Substitutions in a minibinder against RaiA

The binder covered a patch of RaiA, a ribosome-associated translation inhibitor from Lentisphaerota, where several loops met the edges of strands and the ends of helices. The surface mixed nonpolar side chains, acidic groups and exposed backbone. All structures and outcomes described here were predicted computationally, and none was measured.

Target sequence, possibly one domain of the protein: MEITVSGRHFDVTEQIRQKVIDALTADFADLPLKIISATAVLDVQGNRAIADIVVNIKNLTAKAQVEDFDLYKAIDAAVLKAATQARKYLDKRQHHKNGETLVELEMKNAEKAKAVSEE

Starting binder sequence: QSLLFGGLSEENREALRSNPEPVRERYEREIEEIARSERLLLFEARQLMEKARSPRARRRLRRAARRLERSGSEEAKRELGRVMFEALADV

Structure prediction before any mutation:
């Protein structure tokens, strides 16, 4: 897994880089897929932080952007949203093979995404 | 490990209260890395201003941050780092 972590107009620390790696590892650990590459572009401006995460997997690019006062919370939320997209892709592929309808899958994913947004 | 101020966990807060010297040593290492970037250092200072309970600590942080914004000097960075550590117990 190749991971690139950069900051807009600032140098990321090793601690920040490791936080991104740990979040990706944790949230993708239980998915039957291999991350080809991931890019995190971070911004800190005033008292707000933005994490922009792109995760490349075979046949899927998962993307998320989250703003928060806390940089680490922004990273965690963006990685979770990307992992949710990957899970939705896997569920759609598996449900297609097993005959489960796409409507059922879309409802599950919508409920999960809504819960993440409300935090 | 979290960022010192913006991601200060309850575990790190407890360590600061119960055994401050290892926290100071860790702080010195982390602040040195953060201070390479004025923007990141100022971001962390603003995070601490939001969490500081004391109006005095908040004012000292704001003043030191503004000095850094105006000068960009290494002296201003060191002063802000010192003020931030002194305010750490106030969070």

The 91-residue binder met this patch with its N-terminal loop, its second and third helices and the loop between them. Each trial was made on the baseline, the best design up to that point, and compared with it.

Trial 1, S2T, ranked level with the baseline. In the binder's N-terminal loop, Ser2 had rested against target Tyr72. Threonine, larger by a methyl group, kept that contact and reached target Gln15, while binder Phe5 picked up target Ile16. The extra packing brought no predicted benefit, and serine stayed.

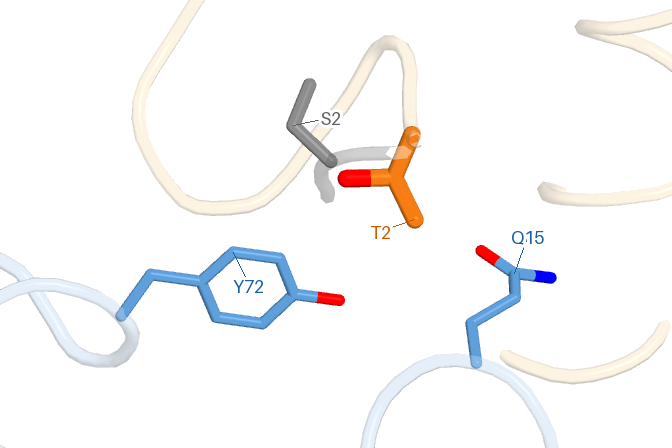
S2T beside target Gln15 and Tyr72, with the old side chain gray, the new one orange and target residues blue. Here and below, any dashes link polar atoms that lie close in one sampled model; a bond that most other predictions lack is treated as absent in the text.

In trial 2, S2N was computed to be neutral. Asparagine only grazed target Gln15 and Tyr72, so the firmer contact made by serine appeared to matter little. The baseline was unchanged.

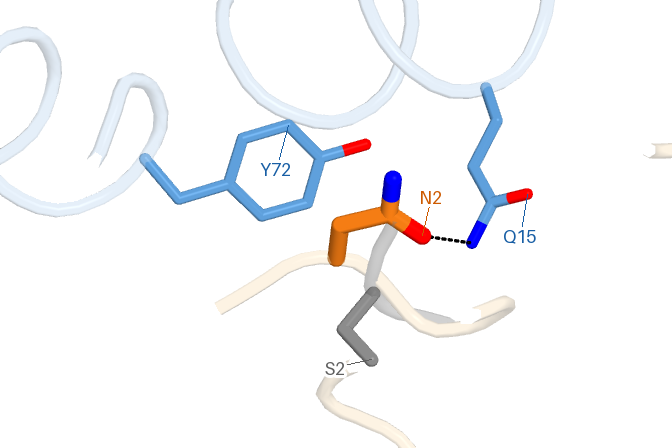
S2N with target Gln15 and Tyr72.

For L3Y/G6D, in trial 3, the predicted effect was negative. Neither loop residue had held a steady contact with the target, yet the variant could not be placed reliably. Replacing glycine may have restricted the loop's shape, but the contacts offered no explanation, and neither substitution was tested alone.

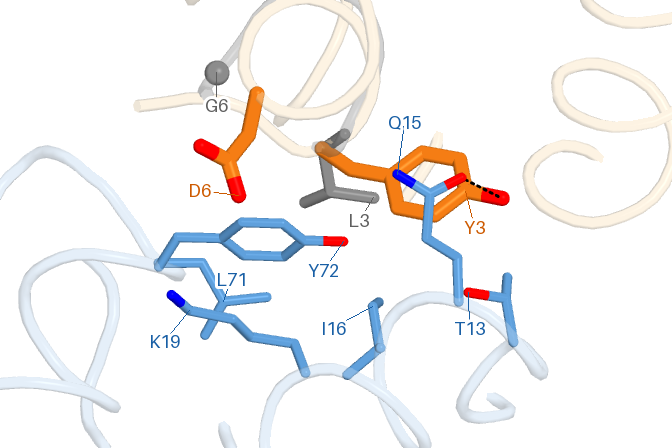
L3Y/G6D with target Gln15, Ile16, Leu71 and Tyr72.

R39W, in trial 4, ranked lower. Arg39, in the binder's third helix, had lain against target His9, formed a salt bridge with Asp43 and hydrogen bonded to the backbone of Val44. With tryptophan, the binding mode became uncertain. A rigid, bulky ring was probably a poor substitute for a flexible chain with a polar tip.

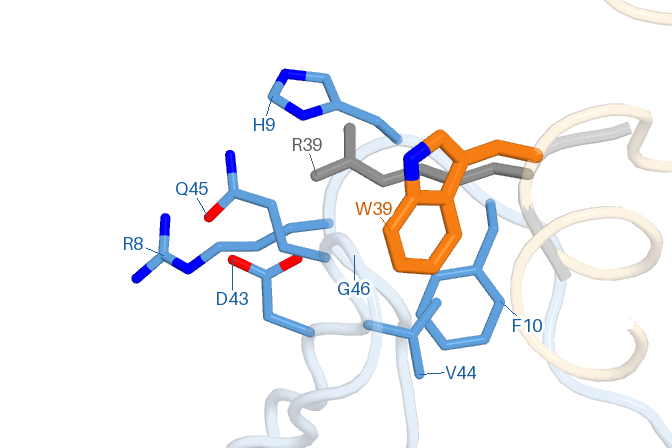
R39W with target His9, Asp43 and Val44.

Trial 5, E50A/A52V, left the ranking essentially unchanged. Glu50, in the third helix, had only brushed target Asn47, and neither alanine there nor either residue at loop position 52 engaged the target steadily. Elsewhere, binder Phe5 met target Ile16 and binder Arg39 hydrogen bonded to target Gln45, but the pair was not kept.

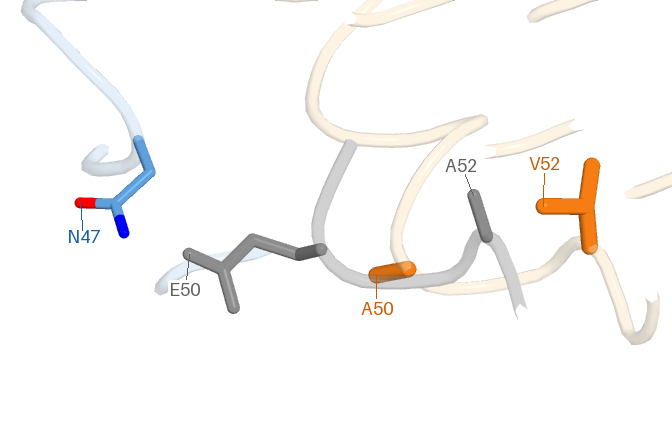
E50A/A52V with target Asn47.

In trial 6, R39Q/F43L was inferior by the score. Binder Phe43, a helical turn beyond Arg39, had nestled among target Val44, Asn47, Arg48, Ala49 and Leu71. The pair removed both an aromatic ring and a positive charge, and no dependable complex emerged. This trial alone could not say which loss mattered.

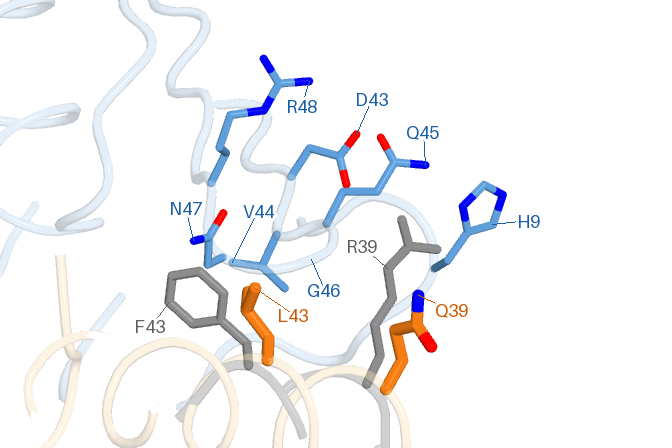
R39Q/F43L with target His9, Asp43, Val44, Asn47 and Arg48.

R39D was computed to be unfavorable in trial 7, and the binder's placement was unresolved. Aspartate put a short, negative side chain where arginine had paired with target Asp43, so charge repulsion and lost reach were both plausible causes.

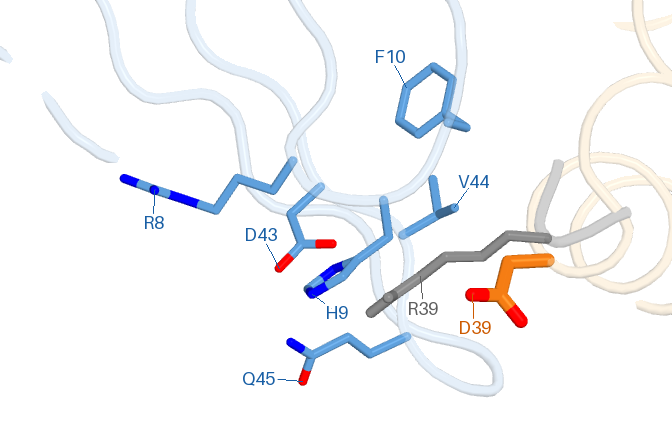
R39D with target His9, Asp43 and Val44.

Trial 8 tested R39Q alone, and the predicted effect was negligible. Glutamine gave up the salt bridge but kept the contact with target His9 and the hydrogen bond to the Val44 backbone, and also packed against Val44. Binder Ser37 lost target Phe10, while binder Phe5 gained packing with target Ile16 and Leu71 and a backbone hydrogen bond with Tyr72. Arginine stayed, although its charge seemed dispensable. By inference, F43L had been the main liability in trial 6, perhaps because leucine filled the site less well than a ring.

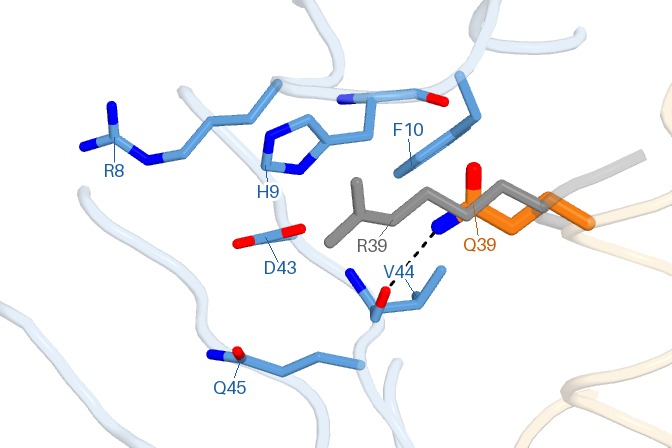
R39Q with target His9, Asp43 and Val44.

With E33Y, trial 9 ranked lower. Glu33, in the binder's second helix, had packed against target Thr13 and hydrogen bonded to the backbone of Glu14. A carboxylate suits the exposed backbone amides at the start of a helix, and tyrosine probably could not fill that role. The variant had no reliable docked position.

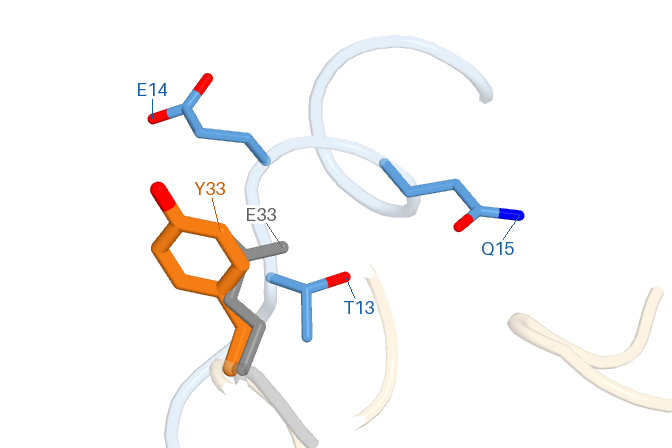
E33Y with target Thr13, Glu14 and Gln15.

The predicted effect of E33G/R39A in trial 10 was negative. Both substitutions removed side chains that had hydrogen bonded to target backbone, and glycine may also have weakened the second helix. The complex was poorly defined, and the two effects could not be separated.

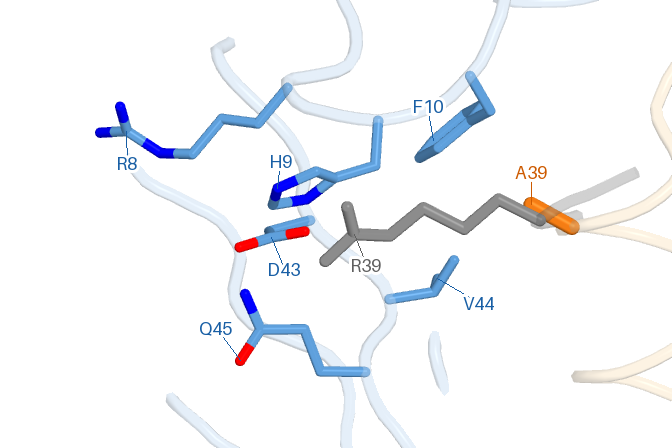
R39A with target His9, Asp43 and Val44.

F43Y, in trial 11, was computed to be favorable. Tyrosine kept the ring's packing against target Val44, Asn47, Ala49 and Leu71, though not Arg48, and added hydrogen bonds to the backbone of Phe69 and Leu71. The site apparently suited an aromatic ring whose hydroxyl could reach the polar groups along its edge. This design became the baseline.

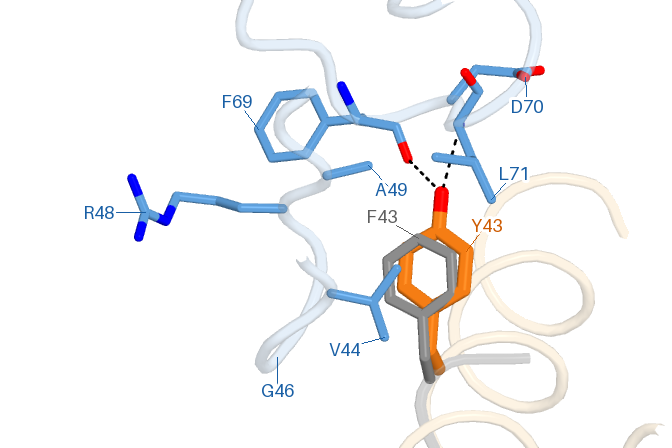
F43Y with target Val44, Ala49, Phe69 and Leu71.

Trial 12, R39T/Q47W, was inferior by the score and gave no trustworthy complex. In the new baseline, binder Arg39 had contacted target His9 and Val44 without the salt bridge, and binder Gln47, in the same helix, had hydrogen bonded to the backbone of target Phe69. Threonine may have been too short, tryptophan too bulky, or both.

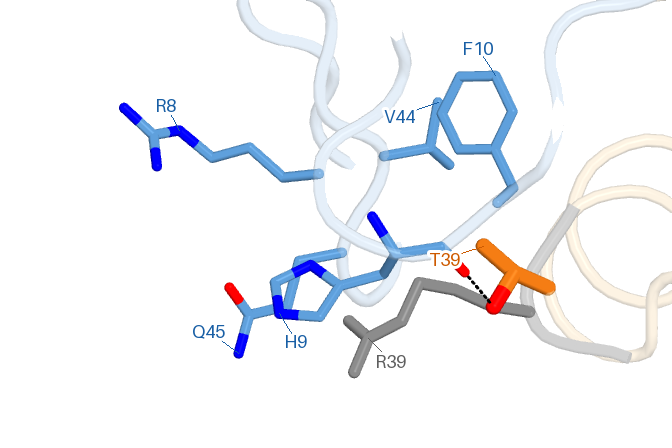
R39T with target His9 and Val44.

In trial 13, R39K ranked higher and was carried forward. Lysine retained the packing against target His9 and Val44, exchanged the hydrogen bond to the Val44 backbone for one to the Arg8 backbone, and restored the salt bridge with Asp43. Since arginine was also positive and glutamine had been tolerated, the gain probably reflected how well lysine's compact tip fitted, beyond charge alone.

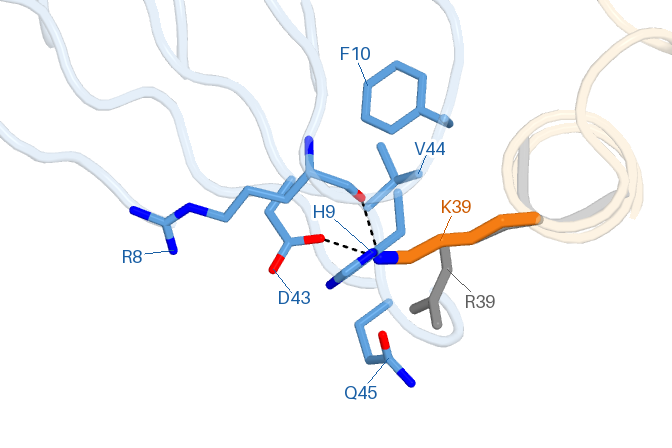
R39K with target Arg8, His9, Asp43 and Val44.

For F5H/Q47N, in trial 14, the predicted effect was positive, and both were kept. Binder Phe5 had lacked a steady contact in the baseline, whereas histidine hydrogen bonded to target Asp70 and packed against it, Leu71 and Tyr72. At binder position 47, asparagine preserved glutamine's hydrogen bonds to the backbone of target Asn47 and Phe69. The N-terminal loop also shifted its contacts: Gln1 bonded to target Gln15, and Ser2 replaced Leu3 against target Tyr72. The new contacts pointed toward histidine, but neither substitution was isolated.

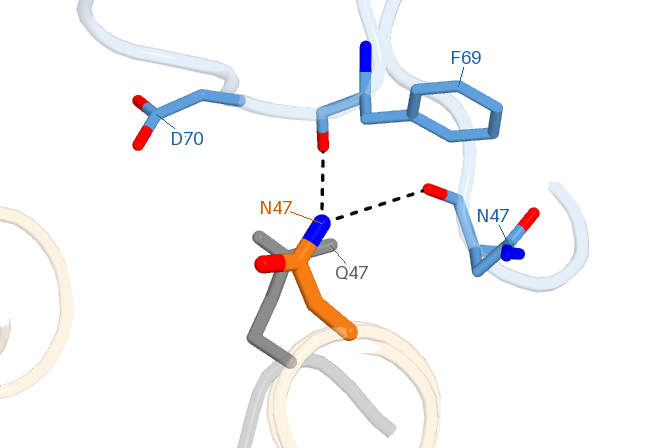
Q47N with target Asn47, Phe69 and Asp70.

R46K/E50L, in trial 15, was superior by the score and became the baseline. In the third helix, Lys46 lay against target Gly46 and Asn47 as arginine had. Binder Glu50 had by then been hydrogen bonding to target Asn47; leucine lost that bond but packed against both Asn47 and Phe69. Covering the aromatic ring may have helped, although the gain belonged to the pair.

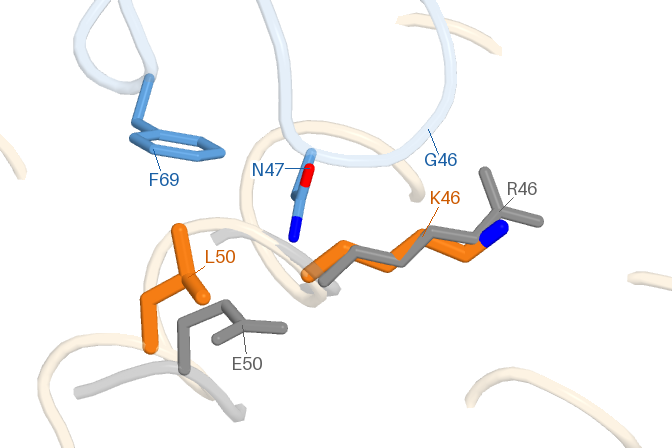
R46K/E50L with target Gly46, Asn47 and Phe69.

Trial 16, L40I/K46F, ranked far lower, with no credible placement, and was discarded. Leu40, in the third helix, had packed against target Phe10 and Ile16. Isoleucine branches closer to the backbone and may have fitted poorly there, while phenylalanine at binder position 46 brought a rigid ring to the target's Gly46–Asn47 turn. Either could have been responsible.

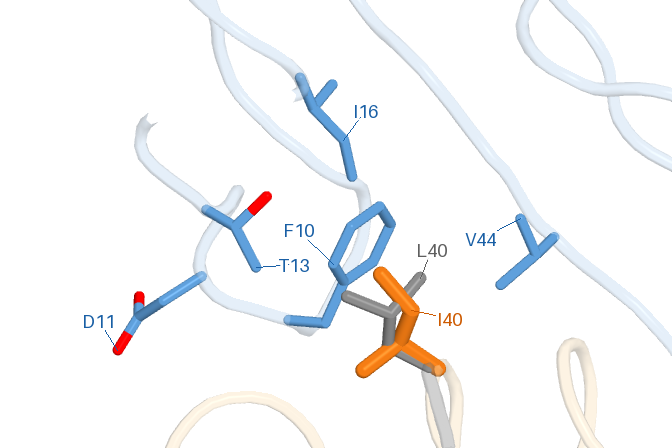
L40I with target Phe10 and Ile16.

The best design overall came from trial 15 and carried F5H/R39K/F43Y/R46K/Q47N/E50L. It ranked far above the start, with a confidently predicted interface.

Final binder sequence: QSLLHGGLSEENREALRSNPEPVRERYEREIEEIARSEKLLLYEAKNLMLKARSPRARRRLRRAARRLERSGSEEAKRELGRVMFEALADV

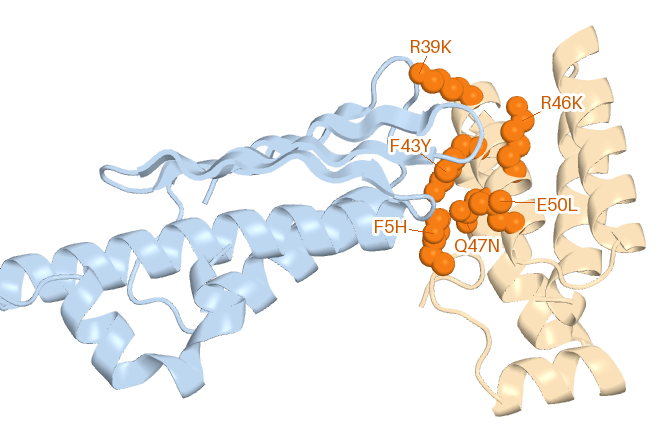
The final complex, with the target pale blue, the binder pale orange and side chains that differ from the start as orange spheres.

The predictions favored an interface centered on the binder's third helix. Position 43 needed an aromatic ring, preferably tyrosine, to pack near target Val44 and Leu71 and bond to backbone. Position 39 suited a long, flexible hydrogen bond donor, with lysine best beside target Asp43. Binder Leu40 covered target Phe10 and Ile16, and binder Glu33 held the backbone of target Glu14.

Around this core, the favored pairs supplied His5 near target Asp70, Lys46 against the target's turn and Leu50 on target Phe69. In the final model, binder Lys51 also formed a salt bridge with Asp70, while binder Asn47 was no longer among the contacts. Position 2 tolerated small polar residues. The predictions argued against tryptophan or aspartate at 39, tyrosine at 33 and probably leucine at 43. Changes to positions 3 and 6, very short side chains at 39, tryptophan at 47, isoleucine at 40 and phenylalanine at 46 also warranted caution, though each was tested only in a pair.